Residue Edits in a Three-Helix Minibinder for an SMI1/KNR4 Family Protein

The target is an SMI1/KNR4 family protein from Chitinophagaceae, and the chain shown may be only one of its domains.

Target sequence: MNNADSLIKELKRFSSRIITFGDPIYDNRIPEFEMRHSLFLPKDYKYIINQTNGFSLMGNTVLGIYKISTIDSLESAYIREHNLVKVPMYKHIVPFSPDGQGNYYCFNTLEHTNGGTSCEIIFWLSNYQYTDEDKPEVVYDTFVDFVNEVFIDWTLEDYDYHGNRKK

Starting minibinder, 66 residues: MEIDAEIFEFLAQFANYAKRQRKRIRSGGPFAAEAREELRAALASYEAYFDRRGLLPEFRRVEASQ

Structures and outcomes alike are computed by a prediction model; none has been tested at the bench.

The modelled site on the target mixes aromatic, nonpolar and acidic residues. Met58 and Gly59 lie near Tyr159 and Arg165; Trp154 sits among the acids Glu149, Glu157 and Asp158; Phe123, Leu125 and Glu137 form a further patch, with Tyr128, Tyr130 and Asp134 beyond it. The binder covers this surface mainly with its first helix. There, Phe8 meets Met58 and Tyr159, Lys19 pairs with Asp158, Arg20 hydrogen-bonds to Tyr105 and Tyr140, and Arg24 pairs with Glu137. Phe31, in the second helix, covers Leu125 and its neighbours. Each variant below is compared with the baseline, the best design so far, which at first is the starting design.

1. The first variant carries K23R and E58R, and its predicted effect on binding is null; the baseline stands. Lys23, in the first helix, lies against the target's Trp154. Arg23 keeps that contact and adds a salt bridge with Glu149, as its positive charge allows. Residue 58, in the third helix, has no steady target contact before or after. The new salt bridge brings no visible predicted gain.

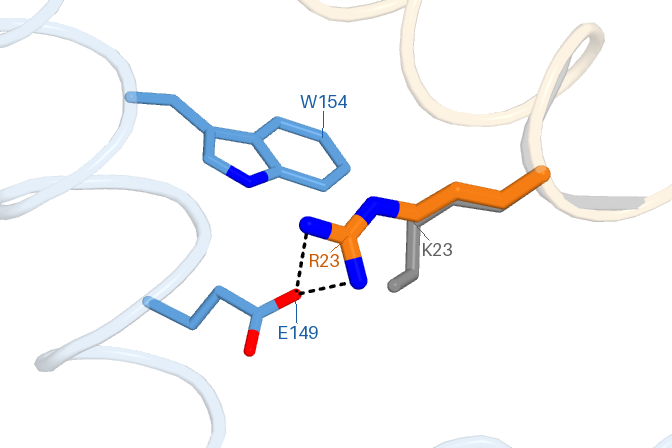
Close-up of K23R with target residues Glu149 and Trp154; the old side chain is gray, the new one orange and the target's residues blue. Throughout, dashed lines are the polar contacts of just the one model drawn; the text follows the consensus of the predictions, so the two can differ.

2. Summary for A42F with E58I: a large predicted setback, and the baseline is kept. Ala42, in the second helix, makes only slight contact with the target's Gln101, whereas Phe42 rests firmly on it. Residue 58 again touches nothing steadily. Lys19 and Lys23 even gain salt bridges, with Glu157 and Glu149. The contacts do not explain the fall, and the two edits are not separated.

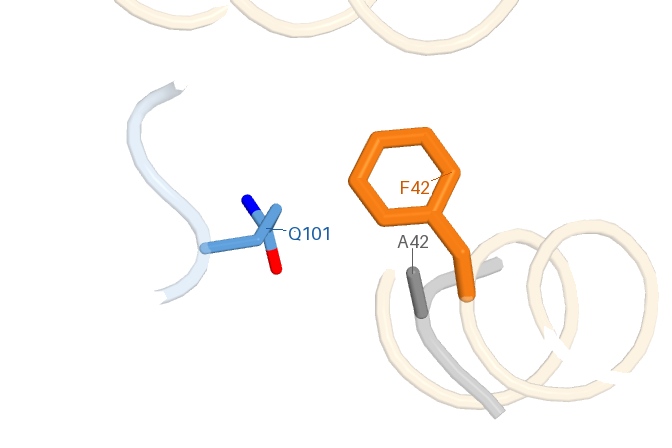
Close-up of A42F with target residue Gln101.

3. Under the A12P and K19Q variant, interaction with the target is predicted to be strongly disfavoured, so the baseline stays. Both residues are in the first helix: Ala12 sits on Met58, while Lys19 lies along Trp154 and Glu157 and pairs with Asp158. The model finds no reliable placement for the variant, so its contacts cannot be read. One likely factor is charge, since neutral glutamine cannot form the salt bridge with Asp158, but A12P may contribute as much.

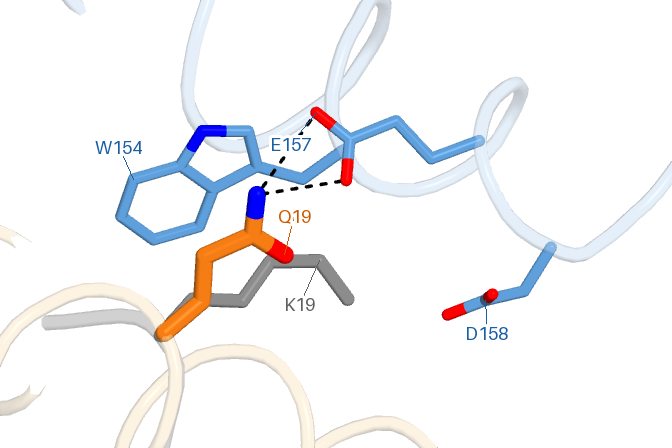
Close-up of K19Q with target residues Trp154, Glu157 and Asp158.

4. The predicted effect of Q13F with Y46F on binding is unfavourable, and the baseline is unchanged. Gln13, in the first helix, hydrogen-bonds to the backbone of Gly59; Phe13 loses this and rests on Gly100 instead. Tyr46, in the second helix, hydrogen-bonds to Gln101, and Phe46 keeps no steady contact. Neighbouring Glu9 also leaves Met58 and Gly59. A plausible reason is lost polarity, as neither phenylalanine side chain can hydrogen-bond, though the pair does not show which loss matters more.

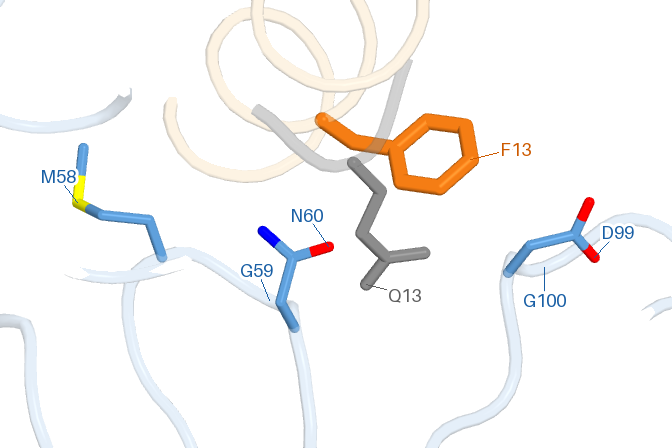
Close-up of Q13F with target residues Met58, Gly59, Asn60, Asp99 and Gly100.

5. Summary for R24K with R61I: a large predicted setback; the baseline remains. Arg24, in the first helix, lies over Phe123 and Leu125 and pairs with Glu137. Arg61, in the third helix, sits near the target's Arg165, a like charge. No dependable pose emerges for the variant. Lysine keeps the charge at position 24, and R61I removes a repulsion, so the starting contacts do not account for the result.

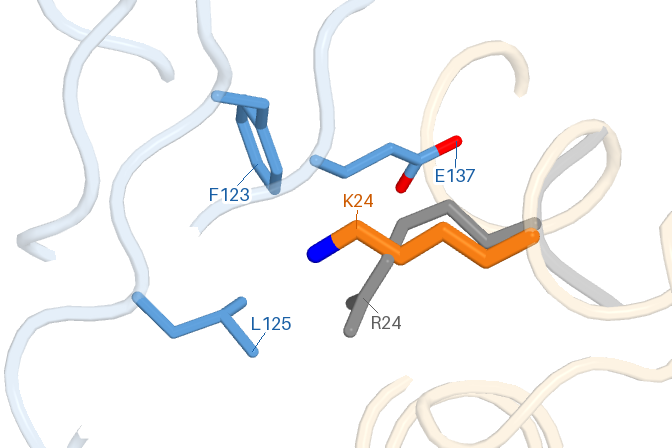
Close-up of R24K, laid onto the earlier design's pose, with target residues Phe123, Leu125 and Glu137.

6. Under the E9F and Q13D variant, interaction with the target is predicted to be essentially unaffected, and the baseline holds. Both positions lie in the first helix, near Met58 and Gly59. Phe9 keeps Met58 but leaves Gly59, while Asp13 loses all steady contact, including the hydrogen bond to the Gly59 backbone. Elsewhere, Arg20 gains a hydrogen bond to the backbone of Asp99 but drops the one to Tyr140. The gains and losses may offset each other.

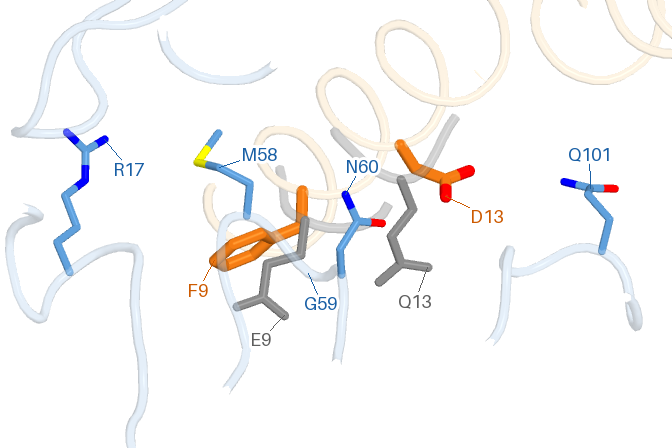
Close-up of E9F and Q13D with target residues Arg17, Met58, Gly59, Asn60 and Gln101.

7. The predicted effect of F8E with K23R on binding is favourable, and this variant becomes the new baseline. Phe8, at the start of the first helix, rests on Met58, Tyr159 and Gly163. Glu8 gives up Met58 and Gly163 but stays on Tyr159, adds a hydrogen bond to it and forms a salt bridge with Arg165. Arg23 again pairs with Glu149 while lying on Trp154. Opposite charges at Arg165 offer a likely reason. K23R is neutral in its earlier pairing with E58R, which points towards F8E without proving it.

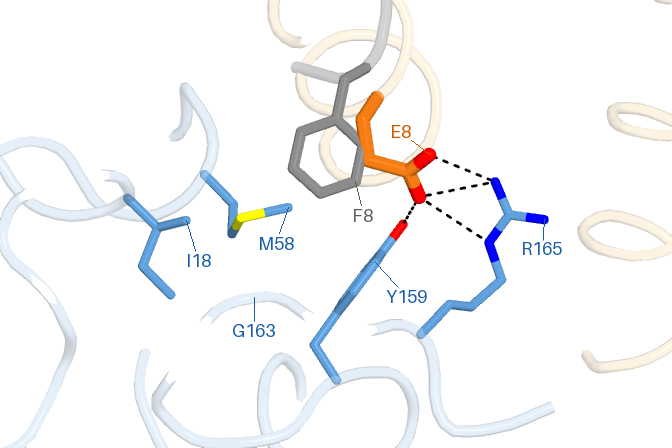
Close-up of F8E with target residues Ile18, Met58, Tyr159, Gly163 and Arg165.

8. Summary for R23Q with R24I: a large predicted setback, and the baseline is retained. In the baseline, Arg23 pairs with Glu149 and lies on Trp154, while Arg24 covers Phe123 and Leu125. The variant has no trustworthy pose, so its new contacts are unknown. Glutamine has no charge to offer Glu149, a possible cause, but the effect of R24I cannot be told apart.

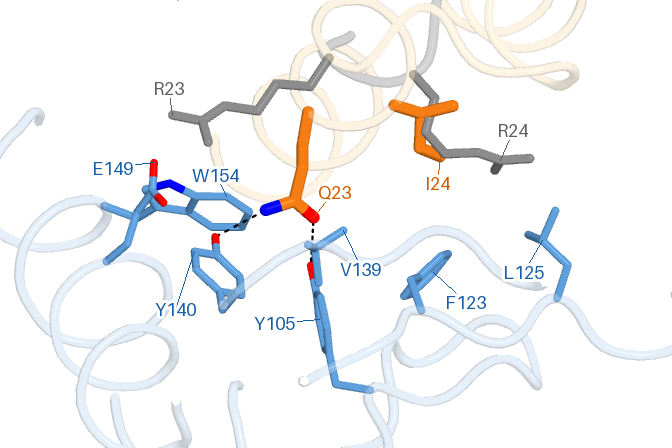
Close-up of R23Q and R24I with target residues Tyr105, Phe123, Leu125, Val139, Tyr140, Glu149 and Trp154.

9. Under the N16D and R23L variant, interaction with the target is predicted to be strongly disfavoured; the baseline does not change. Asn16, in the first helix, touches Asn60 and Trp154 and hydrogen-bonds to the backbone of Val150. Arg23 holds Glu149 and Trp154. Again the model does not settle on a pose. Both edits make the binder less positive beside an acidic stretch of the target, which may be the reason, though neither is tested alone.

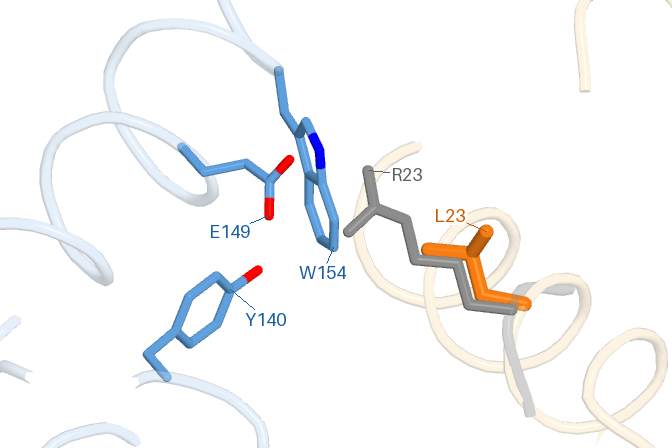
Close-up of R23L, laid onto the earlier design's pose, with target residues Tyr140, Glu149 and Trp154.

10. The predicted effect of E34A with Q66F on binding is null, so the baseline stays in place. Glu34, in the second helix, only grazes Leu125 and Tyr128, and Ala34 does the same. Gln66, at the chain's end, has a faint contact with Asp158 that Phe66 loses. Little is at stake at either position, which fits the small change.

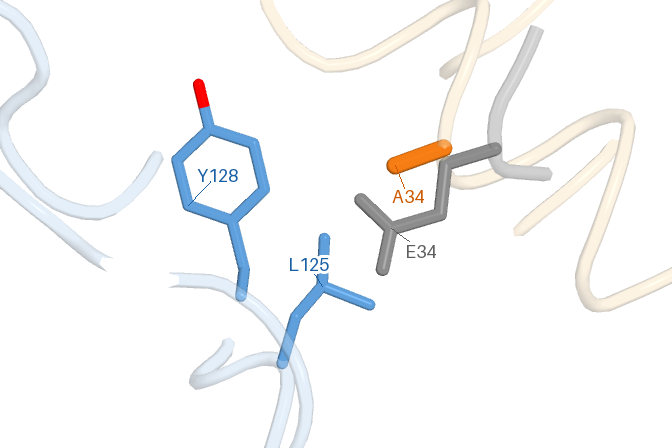
Close-up of E34A with target residues Leu125 and Tyr128.

11. Summary for N16F with R24V: a neutral change by prediction, and the baseline is kept. Phe16 loses the hydrogen bond to the Val150 backbone but spreads over Asn60, Val150, Phe151, Trp154 and Thr155. Val24 keeps Phe123 and loses Leu125. The larger aromatic surface at position 16 may make up for the lost polar contact.

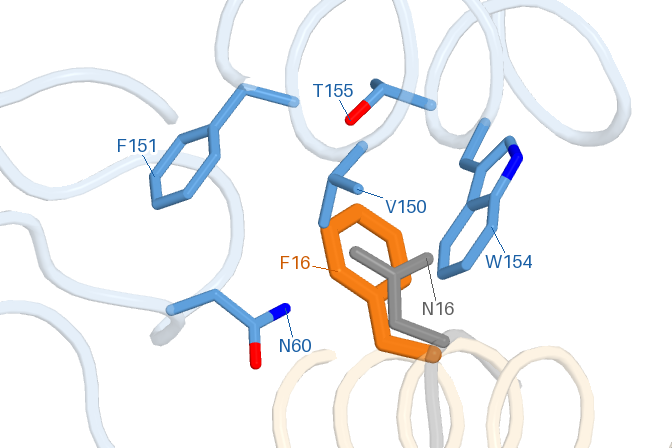
Close-up of N16F with target residues Asn60, Val150, Phe151, Trp154 and Thr155.

12. Under the A12M and R24M variant, interaction with the target is predicted to be about unaffected, and the baseline stands. Met12 keeps Ala12's contacts with Met58 and Tyr159 and, being longer, also reaches Trp154 and Thr155. Met24 covers Phe123 and Leu125 just as Arg24 does. Asn16 meanwhile loses its contact with Asn60. The added reach at position 12 earns no visible predicted benefit.

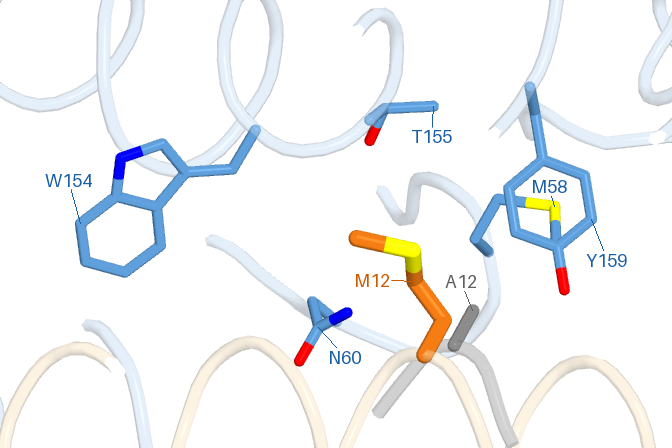
Close-up of A12M with target residues Met58, Asn60, Trp154, Thr155 and Tyr159.

13. The predicted effect of P30Y with R61Y on binding is strongly unfavourable, and the baseline remains. Pro30, in the loop before the second helix, has no steady target contact, and Arg61 sits near the like-charged Arg165. The variant yields no reliable pose. Nothing in the baseline's contacts explains so large a fall, and the edits are not separated.

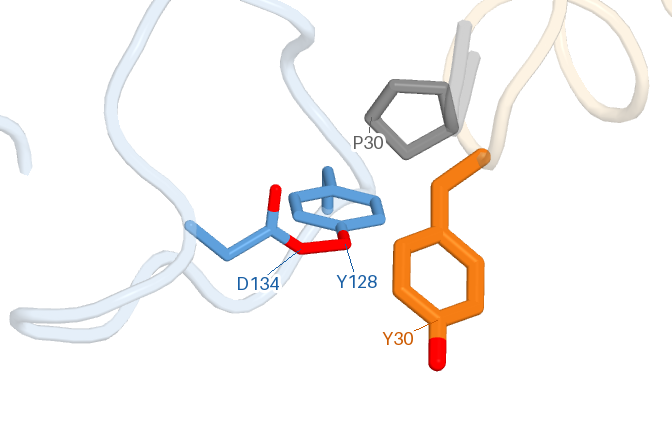
Close-up of P30Y, laid onto the earlier design's pose, with target residues Tyr128 and Asp134.

14. Summary for Y17F with R24L: a predicted improvement, and this variant becomes the new baseline. Phe17, in the first helix, touches Asp99 and Gln101 exactly as Tyr17 does. Leu24 keeps Phe123 and Leu125 and also touches Glu137. Nonpolar leucine suits the nonpolar pair it covers, which may help, but the gain cannot be assigned to either edit.

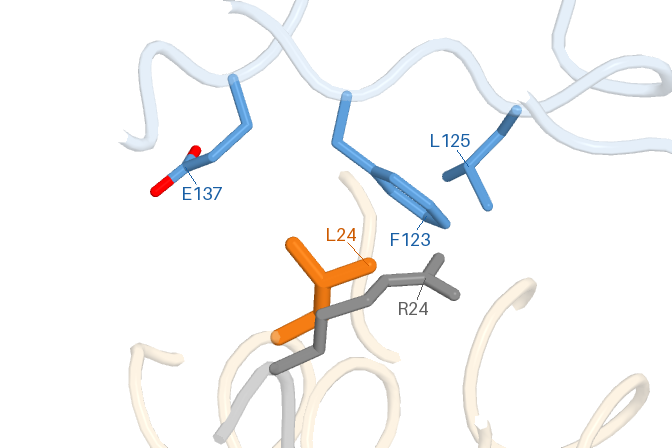
Close-up of R24L with target residues Phe123, Leu125 and Glu137.

15. Under the E8L and K19R variant, interaction with the target is predicted to be roughly unaffected, so the baseline holds. Leu8 gives up the hydrogen bond to Tyr159 and the salt bridge with Arg165, but it rests on Met58 and Tyr159. Arg19 preserves the salt bridges with Glu157 and Asp158 and the contact with Trp154. Keeping the positive charge at position 19 may help the variant hold its level.

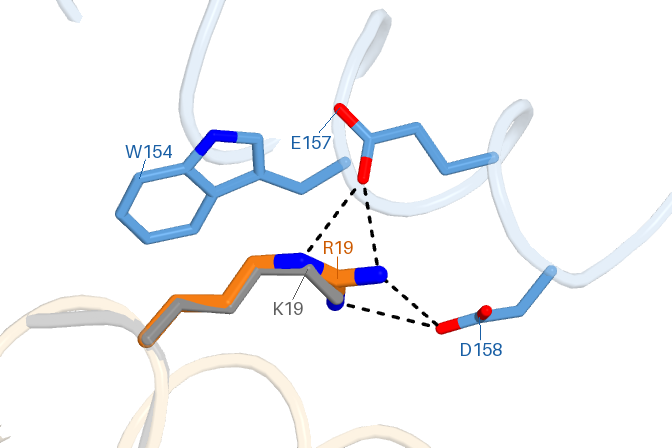
Close-up of K19R with target residues Trp154, Glu157 and Asp158.

16. The predicted effect of E9P with L24F on binding is null, and the baseline is unchanged. Pro9 keeps Met58 and loses Gly59. Phe24 keeps Phe123 and Glu137 but leaves Leu125. Gln13 regains its hydrogen bond to the Gly59 backbone. Phenylalanine is nonpolar like leucine, which may be why the swap costs little.

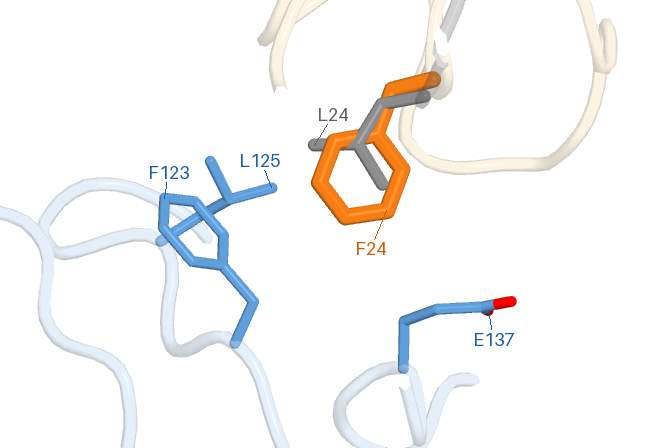
Close-up of L24F with target residues Phe123, Leu125 and Glu137.

17. Summary for E8F with K19H: a large predicted setback, and the baseline is retained. Phe8 recovers Met58 and Gly163 and stays on Tyr159, but loses the salt bridge with Arg165. His19 stays on Trp154 and hydrogen-bonds to Glu157, while both salt bridges, with Glu157 and Asp158, disappear. The loss of charge pairing is a likely reason, shared between the two edits in unknown proportion.

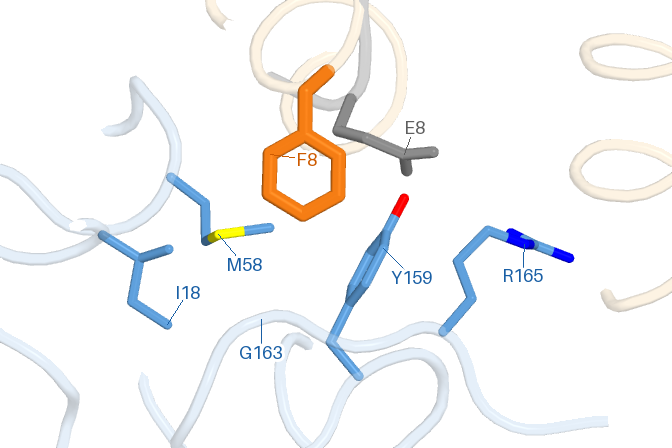
Close-up of E8F with target residues Ile18, Met58, Tyr159, Gly163 and Arg165.

18. Under the L24Y and P30Q variant, interaction with the target is predicted to be about unaffected, and the baseline stays. Tyr24 keeps Phe123 and Glu137, adds a hydrogen bond to Glu137 and loses Leu125. Gln30 leaves Asp134, but its backbone hydrogen-bonds to Tyr128. These exchanges may roughly balance.

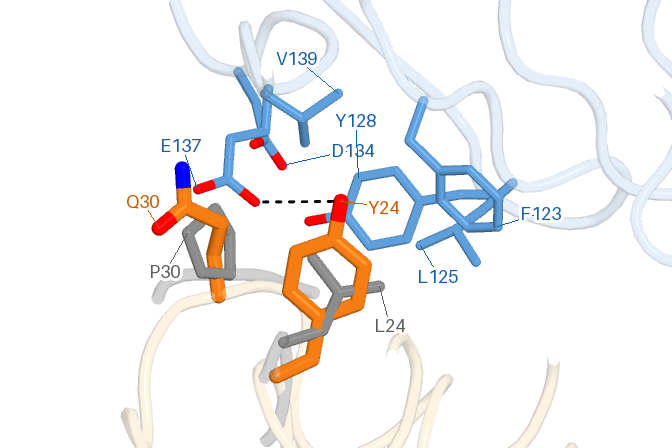
Close-up of L24Y and P30Q with target residues Phe123, Leu125, Tyr128, Asp134, Glu137 and Val139.

The best design overall is therefore the variant with Y17F and R24L, built on F8E and K23R. Its predicted improvement over the starting design is large.

Final sequence: MEIDAEIEEFLAQFANFAKRQRRLIRSGGPFAAEAREELRAALASYEAYFDRRGLLPEFRRVEASQ

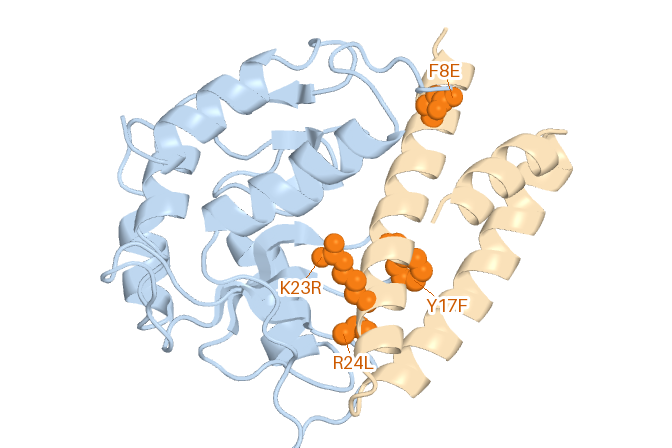
The whole final complex, with the target pale blue, the binder pale orange and the side chains that differ from the start shown as orange spheres.

What this target wants from a binder, as far as the predictions show, is a first helix that matches its charges and covers its aromatic residues. Beside Trp154, they favor long, positive side chains at positions 19 and 23, facing Glu149, Glu157 and Asp158. Lysine and arginine both serve at each position, while every neutral or weakly charged replacement tried there falls far, always alongside a second edit.

At position 8, glutamate suits Tyr159 and Arg165, and leucine holds level when paired with K19R. Phenylalanine is the less favored choice, though its comparisons also involve other edits. Position 24 accepts leucine, phenylalanine, tyrosine, methionine and valine over Phe123; leucine belongs to the best design, while lysine and isoleucine appear only in failing pairs. Position 17 accepts an aromatic residue beside Asp99 and Gln101.

Positions 9, 12, 16 and 13 are more forgiving, but not without limit: A12P, N16D and Q13F each appear in a pair predicted to do worse. Arg20 and Phe31 make broad contacts and are never edited, so their importance is inferred from the model alone. Arg61 is best left in place, since both variants that replace it fall far, for reasons the contacts do not show. The predictions also give no support to filling position 42 with phenylalanine. More broadly, an added contact is no guarantee of a better predicted result here, and keeping the charge pairs around Trp154 looks the safer course.